Engineer: The target is a stress-response A/B barrel domain-containing protein from Actinomycetes.

Target sequence: MLEHYVLFAAAEGRDADLETALAEFTDAIAGDCAALHEISWGRNINPSGLQRGFGHGCLARLDDDGLSQYWDHPAHQRLLGQLDELCSERFAMDHHSGIATAATNLETPTTRSTR

Starting nanobody, numbered sequentially along the chain: QWQLVESGGGLVQAGGSLRLSCTASGFTERNYAVGWYRQTAGNEREWVAWIYRSGSIVYADSVKGRFTISRDNAKNTVYLQMNSLKPEDTAVYYCAARSYNRRIYKTYTYWGQGTPVTVSS

This is the structural model for those sequences.
């Protein structure tokens, strides 16, 4: 899987418009794009003060080679057409699933032994 | 509740044609995204041809110009016309449909059992 993240900094006074655009986008593309398995968006509720002005985010989980289908989907193209007006900044990051992603310790290494 | 049944697979010589069919039953949604995947041994399933809920169609680059997807809503059936078949098209072909539950933001994928296609050289 490809994990595709985008963070958004809304332009001044545009938070509600950005939220509407993200909601419409996810409703239109979820369950429609073959390469897209999961998508969610939301407000940045991080308490640490490290938001850097990014008040919203969107996370998409795609097939490893699925970014082009996702990018070219009509709903995504519509969102791209809106974002220059709605946002002052965007930040994007992609990584593959299954590389150093195991955060849950089911049981193995209590014996690791050297402990 | 959703059932997808594929048919039309088989053995064909390179350059030949096959038409796959996928009939859906057991669902009440009128608009759903649907299409075809294929899988070769030891690899993940890959999408081949897809119809968005809008009716718009997309193809993987490897099949553009050779494969045509179509949909008969009255029969609730999706077709894949495969022309100019090549040995590398040999795979198990799966029909797939997607639904979305917006109350819980969850996407579901429904799969058929698969229909094998072998293209001999």
């Amino acid at each position: 899987m490809l994990e595709h993240y985008v963070l958004f900094a809304a332009a001044e006074g545009r938070d509600a418009d950005l939220e509407t655009a993200l909601a419409e986008f996810t409703d239109a593309i979820a369950g429609d794009c073959a390469a897209l398995h999961e998508i969610s968006w939301g407000r940045n509720i991080n308490p640490s003060g490290l938001q850097r002005g990014f008040g919203h985010g969107c996370l998409a989980r795609l097939d490893d080679d699925g970014l082009s289908q996702y990018w070219d989907h009509p709903a995504h193209q519509r969102l791209l057409g809106q974002l220059d007006e709605l946002c002052s900044e965007r930040f994007a990051m992609d990584h593959h699933s299954g590389i150093a992603t195991a955060a849950t310790n089911l049981e193995t290494p209590t014996t690791r032994s050297t402990r | 509740q959703w059932q997808l049944v594929e048919s039309g697979g088989g053995l064909v010589q390179a350059g030949g044609s096959l038409r796959l069919s996928c009939t859906a039953s057991g669902f009440t949604e009128r608009n759903y995204a649907v299409g075809w995947y294929r899988q070769t041994a030891g690899n993940e399933r890959e999408w081949v041809a897809w119809i968005y809920r809008s009716g718009s169609i997309v193809y993987a680059d490897s099949v553009k110009g050779r494969f045509t997807i179509s949909r008969d809503n009255a029969k609730n059936t999706v077709y894949l016309q495969m022309n100019s078949l090549k040995p590398e098209d040999t795979a198990v072909y799966y029909c797939a449909a997607r639904s979305y539950n917006r109350r819980i933001y969850k996407t579901y994928t429904y799969w058929g059992q698969g229909t094998p296609v072998t293209v001999s050289s």

Analyst: Every structure and outcome here comes from computational prediction rather than measurement.

Engineer: Could the binder substitutions Val58Ile and Arg102Leu give a tighter predicted hold on the target?

Analyst: No, a far looser one. In the starting design, Val58 in CDR2 grazes target Gln69, and Arg102 in CDR3 forms a salt bridge with target Asp27. The variant has no reliable placement. Leucine cannot keep that charge pairing, but either substitution could be responsible.

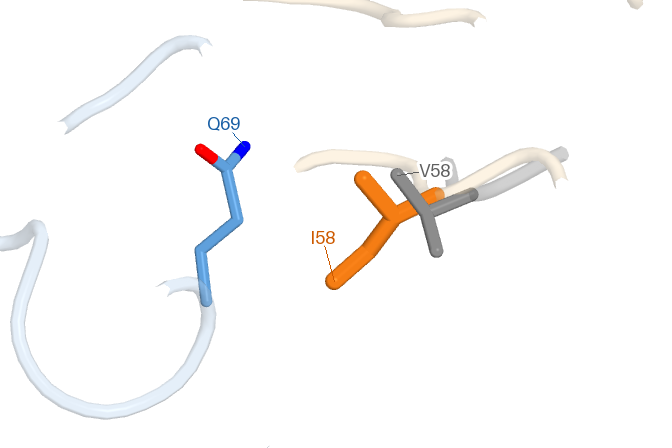
Binder Val58Ile near target Gln69, with the old side chain gray, the new one orange and the target blue. Throughout, dashed lines are the polar contacts of just the one model drawn; some don't hold up in repeat predictions, and the text doesn't count them.

Engineer: Do Arg53His and Tyr100Ile reduce the binder's predicted affinity?

Analyst: Yes, sharply. Arg53 in CDR2 forms a salt bridge with target Asp32 and hydrogen-bonds to the target backbone at Asp27, Ala28, Ala30 and Gly31. Tyr100 in CDR3 rests against target Ala30. The pose becomes uncertain. Histidine, shorter and usually neutral, probably cannot sustain arginine's network, though its effect is not isolated.

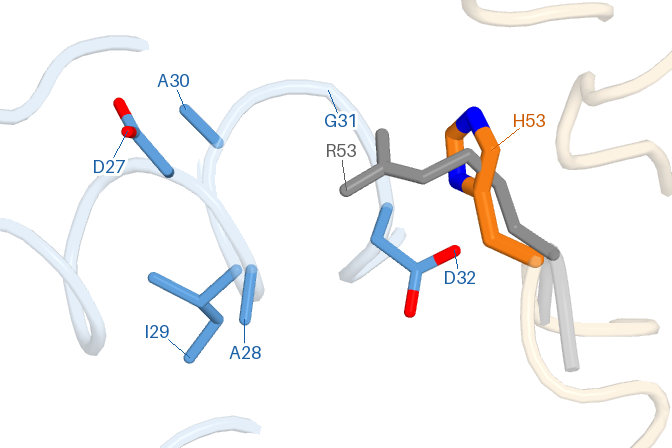
Binder Arg53His, overlaid on the earlier pose, beside target residues Asp27 through Asp32.

Engineer: Where does Ser99Arg stand against the starting design in predicted binding?

Analyst: Ahead, so it becomes the current lead. Ser99 in CDR3 only brushes target Gly31, and arginine makes no lasting target contact, so the contacts do not explain the gain.

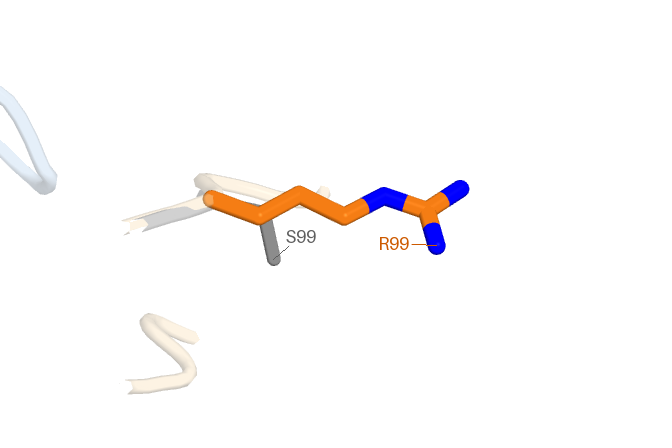
Binder Ser99Arg, with no target residue close enough to draw.

Engineer: Could Ala33Arg tighten the current lead's modelled hold?

Analyst: No, it loosens it greatly. Ala33 in CDR1 sits against target Asp32. Arginine could in principle pair with that aspartate, yet no dependable pose emerges, suggesting too little room for a long side chain.

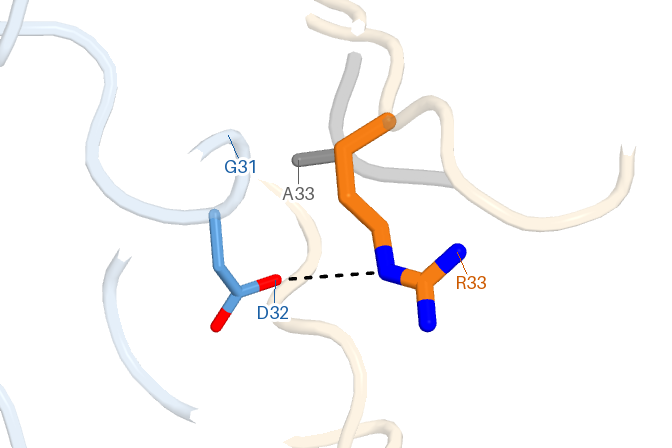
Binder Ala33Arg beside target Gly31 and Asp32.

Engineer: Does Val58Leu reduce the expected affinity?

Analyst: Yes, by a wide margin. In the current lead, Val58 lies against target Gln69, while the leucine variant cannot be placed reliably. Valine's compact shape may fit here better than a longer hydrophobic group.

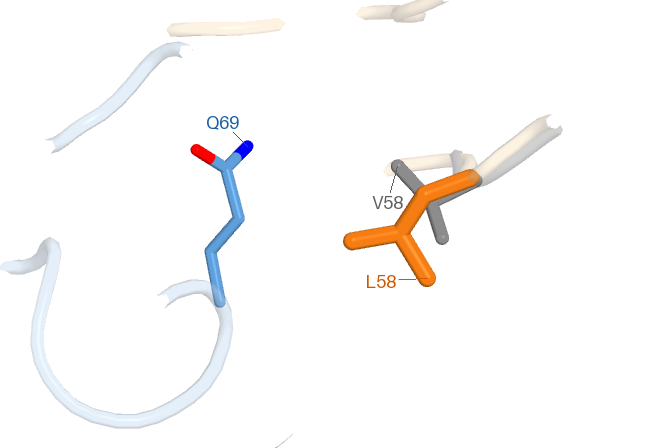
Binder Val58Leu beside target Gln69.

Engineer: Where do Tyr105Arg and Thr107Leu together stand in predicted binding?

Analyst: Behind the current lead. Both positions are in CDR3. Neither tyrosine nor arginine at 105 touches the target consistently. Thr107 skims target Ala30, Gly31 and His37, whereas leucine settles against His37 alone. That narrower contact may matter, but so may the change at 105.

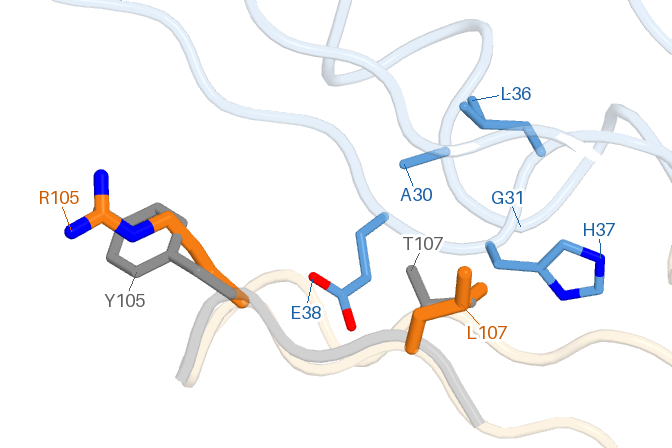
Binder Thr107Leu and Tyr105Arg, with target Ala30, Gly31, Leu36, His37 and Glu38.

Engineer: Could Tyr52Phe give the binder a tighter computed hold?

Analyst: No, a much looser one. Tyr52 in CDR2 lies against target Asp32 and His73. Removing just its hydroxyl leaves the pose uncertain. A polar tip may suit these polar neighbours, although no specific hydrogen bond accounts for the loss.

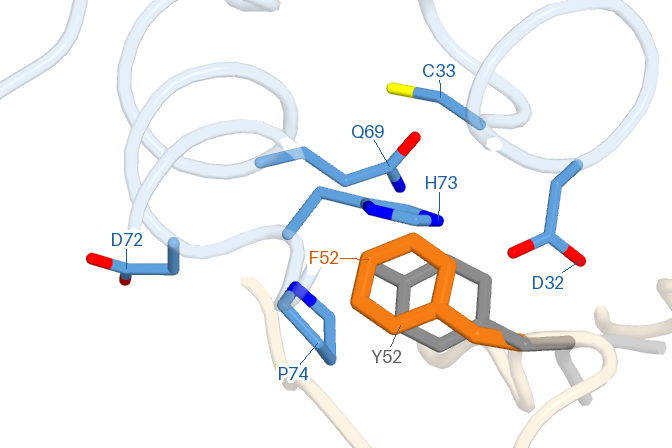
Binder Tyr52Phe near target Asp32, His73 and Pro74.

Engineer: Do Ala33Gly and Ser56Gly reduce the predicted affinity?

Analyst: Yes, steeply. Glycine at 33 removes the methyl group that meets target Asp32, while Ser56 in CDR2 has no persistent target contact to lose. No clear pose results. Lost packing or more flexible loops could explain this, and the two substitutions cannot be separated.

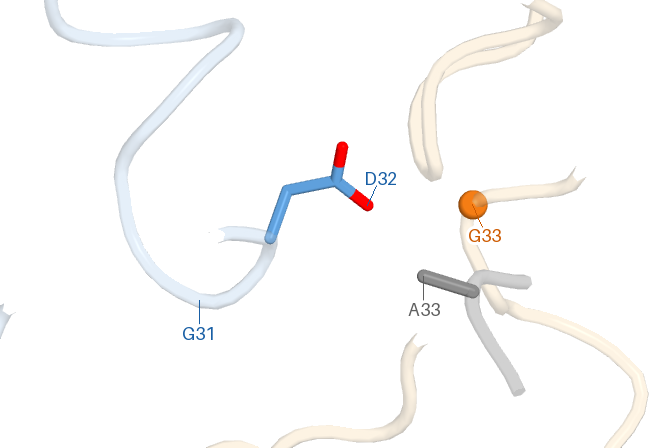
Binder Ala33Gly beside target Gly31 and Asp32.

Engineer: How does Arg98Phe compare with the current lead in modelled binding?

Analyst: It falls far behind. Arg98 in CDR3 presses against target Gly31 and hydrogen-bonds to the backbone of target Ala34. Phenylalanine's rigid ring cannot donate that bond, which may partly explain why the variant finds no convincing position.

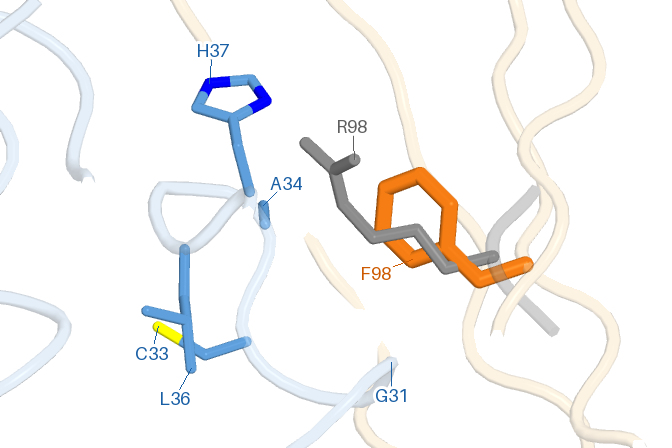
Binder Arg98Phe, overlaid on the earlier pose, near target Gly31, Ala34 and Leu36.

Engineer: Could Arg98Asn tighten the predicted hold?

Analyst: No, it loosens it. Asparagine keeps the contact with target Gly31 but loses the bond to target Ala34, probably because it is too short. Binder Thr107 gains packing and a hydrogen bond to the backbone at target Gly31, apparently without making up the difference.

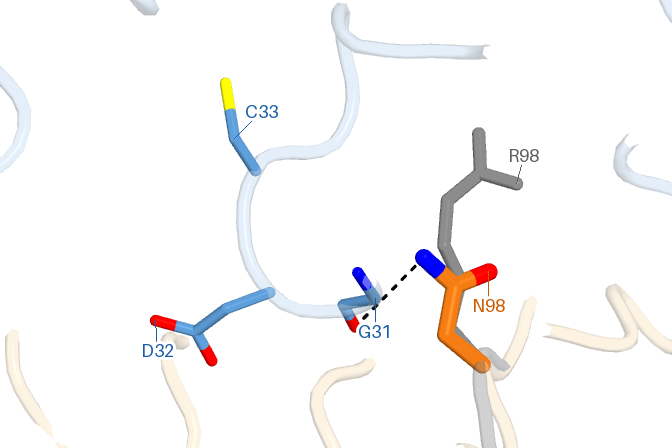
Binder Arg98Asn near target Gly31, Asp32 and Cys33, with the old binder overlaid on the new pose.

Engineer: Do Arg102Trp and Thr107Leu lower the computed affinity?

Analyst: Yes, greatly. Arg102 both lies against target Asp27 and pairs with its charge, while Thr107 lightly touches target Ala30, Gly31 and His37. The variant's placement is unreliable. Losing the salt bridge is a plausible cause, but leucine may contribute.

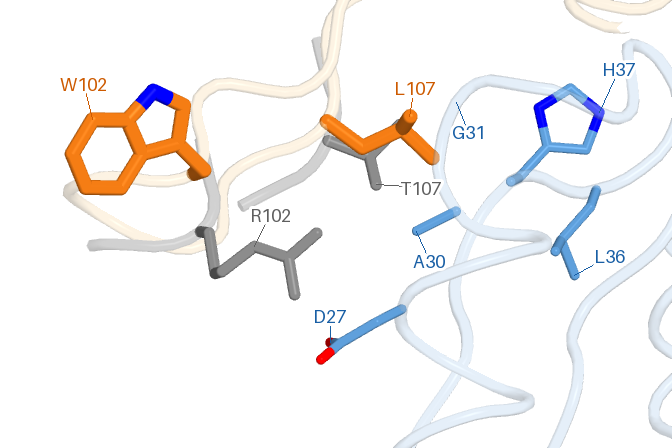
Binder Arg102Trp and Thr107Leu, with target Asp27, Ala30, Gly31 and His37.

Engineer: Where does Tyr100Ile alone stand in predicted binding?

Analyst: Far behind the current lead. Tyr100 covers target Ala30, and with isoleucine the complex has no well-defined arrangement. A broad, flat ring may cover that small side chain in a way a shorter, branched group cannot.

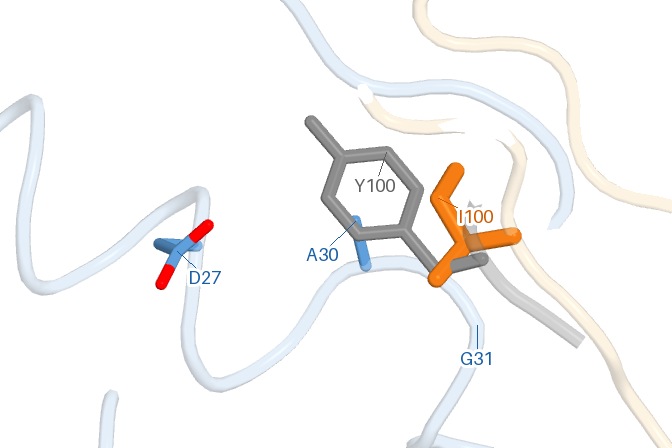
Binder Tyr100Ile near target Asp27, Ala30 and Gly31.

Engineer: Could Trp50Tyr with Arg102Asn give a tighter modelled hold?

Analyst: No, a far looser one. Trp50 in CDR2 hydrogen-bonds to the backbone of target Asp32 and leans on target Ala34. Tyrosine puts its donor elsewhere, and asparagine at 102 lacks the charge to pair with target Asp27. Either change could underlie the variant's uncertain pose.

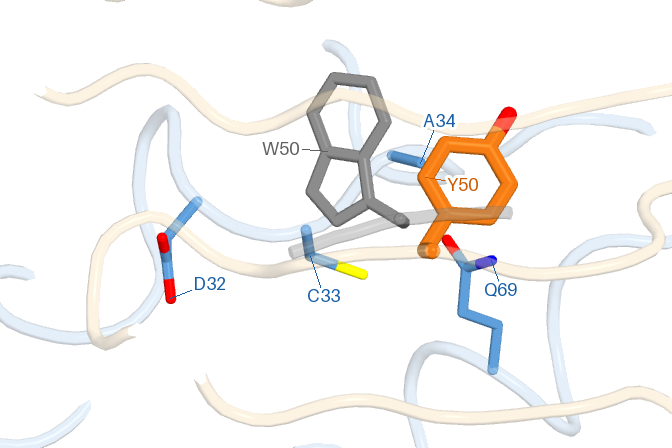
Binder Trp50Tyr near target Asp32, Cys33, Ala34 and Gln69.

Engineer: Do Trp50Val and Arg102Tyr reduce the expected affinity?

Analyst: Yes, heavily. Valine has neither the ring NH that can bond to target Asp32 nor tryptophan's broad surface for target Ala34. Tyrosine gives up the salt bridge to target Asp27. No trustworthy pose remains, and each substitution's share is unknown.

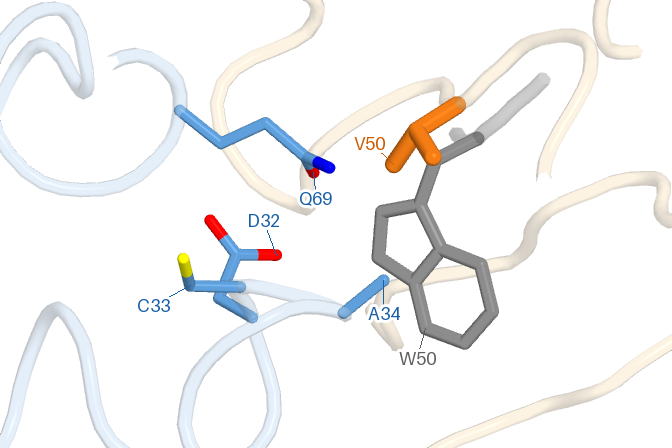
Binder Trp50Val near target Asp32, Cys33, Ala34 and Gln69.

Engineer: Where does Tyr52Trp rank in computed binding?

Analyst: Far behind the current lead. Tyrosine's fit against target Asp32 and His73 gives way to an uncertain placement. Since phenylalanine also fares badly, this position seems to need tyrosine's particular size and polarity, beyond just an aromatic ring.

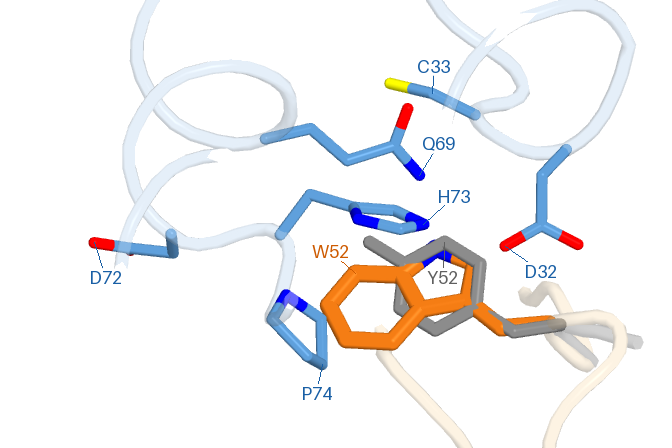
Binder Tyr52Trp, overlaid on the earlier pose, near target Asp32, His73 and Pro74.

Engineer: Could Ala33Leu strengthen the predicted hold?

Analyst: No, it weakens it greatly. Leucine adds three carbons where alanine already meets target Asp32, and the binder is no longer placed with confidence. Crowding is a likely reason.

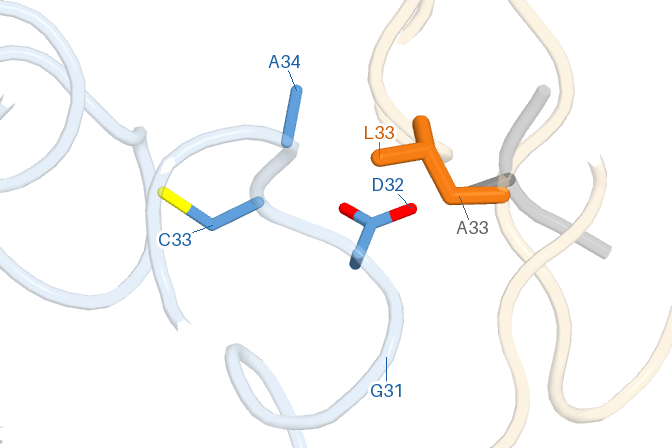
Binder Ala33Leu beside target residues Gly31 through Ala34.

Engineer: Does Ala33Tyr reduce the modelled affinity?

Analyst: Yes, severely. A large ring replaces the methyl against target Asp32, leaving no dependable pose. Charged, aliphatic and aromatic replacements all lose here, which points to size as the shared problem.

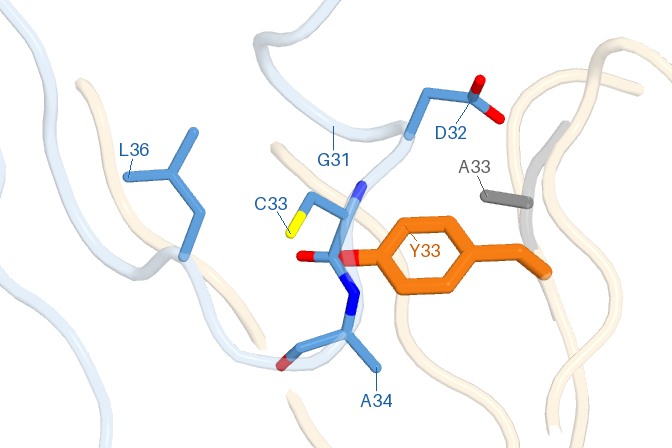
Binder Ala33Tyr near target Gly31, Asp32, Ala34 and Leu36.

Engineer: Where does Arg98Lys stand in predicted binding?

Analyst: Ahead, and it joins Ser99Arg in the current lead. Arginine contacts target Gly31 and bonds to the backbone of target Ala34. Lysine nestles against target Gly31, Cys33 and Ala34 and bonds to the backbone of target Leu36. Its slimmer tip may fit this loop better while preserving length and positive charge.

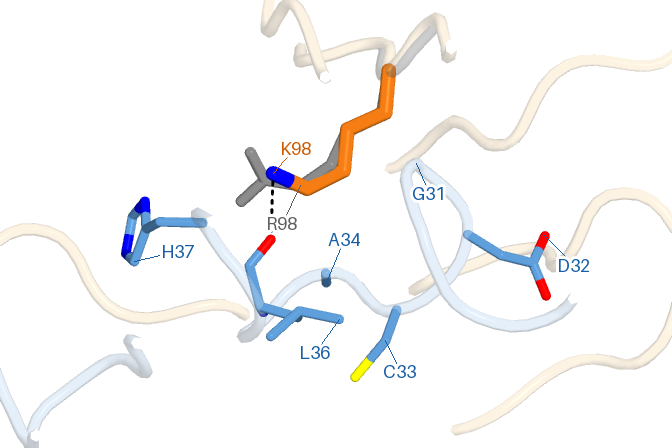
Binder Arg98Lys near target Gly31, Cys33, Ala34 and Leu36.

Engineer: Could Tyr105Arg with Thr107Ile give a tighter predicted hold?

Analyst: Yes, a tighter one, and both enter the current lead. Where threonine only skims the surface, Ile107 fits against target Ala30, Gly31, Leu36 and His37. Arg105 brushes target Trp41, whereas tyrosine has no consistent contact. Binder Arg53 loses its bond to the backbone of target Asp27.

The broader hydrophobic packing may explain the gain, but neither substitution is isolated. The earlier pairing of Tyr105Arg with Thr107Leu lacks Lys98, so it offers no clean comparison of leucine with isoleucine.

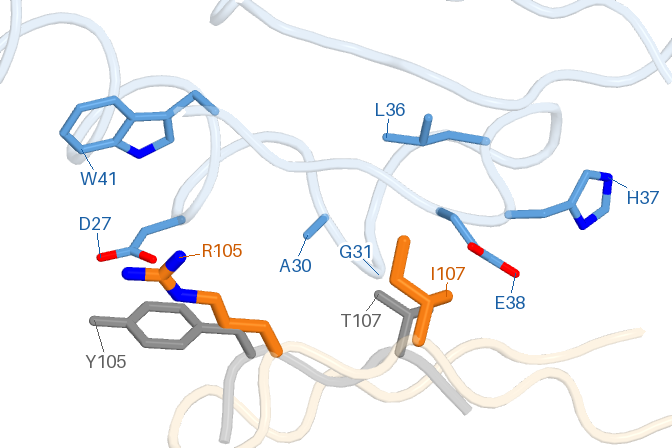
Binder Thr107Ile and Tyr105Arg, with target Ala30, Gly31, Leu36, His37 and Trp41.

Engineer: Which design is best overall?

Analyst: The one carrying Arg98Lys, Ser99Arg, Tyr105Arg and Thr107Ile. Its predicted binding is far better than the starting design's, and its interface is modelled with confidence.

Its sequence is: QWQLVESGGGLVQAGGSLRLSCTASGFTERNYAVGWYRQTAGNEREWVAWIYRSGSIVYADSVKGRFTISRDNAKNTVYLQMNSLKPEDTAVYYCAAKRYNRRIRKIYTYWGQGTPVTVSS

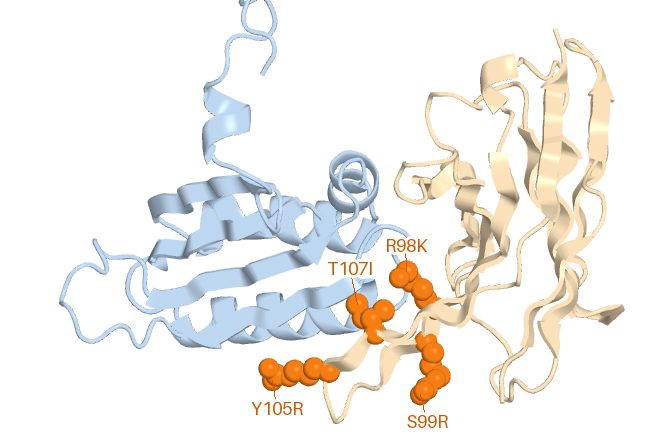
The whole final complex, with the target pale blue, the binder pale orange and side chains that differ from the start as orange spheres.

Engineer: What does this target want from a binder?

Analyst: The predictions favor a close fit around the target stretch from Asp27 to His37, with donors for its backbone and positive charges for its aspartates. Around target Asp32, they favor binder Ala33 for its small size, Tyr52 for its polar ring, and Trp50 and Arg53 for their hydrogen bonds, with Arg53 also supplying charge. Binder Arg102 pairs with target Asp27. The case for Trp50, Arg53 and Arg102 rests on contacts and paired substitutions only.

Elsewhere on the binder, they favor a long, slim, positive donor in Lys98, the ring of Tyr100 over target Ala30, and compact Val58 beside target Gln69. Hydrophobic Ile107 is favored together with Arg105, and Arg99 helps without an evident contact. Binder framework residues Tyr37 and Trp47 also meet target Ala34, though no trial varies them.

The predictions argue against bulk at binder positions 33 and 58, other aromatics at 52, phenylalanine or asparagine at 98 and isoleucine at 100, and, less directly, against giving up the charges at 53 and 102.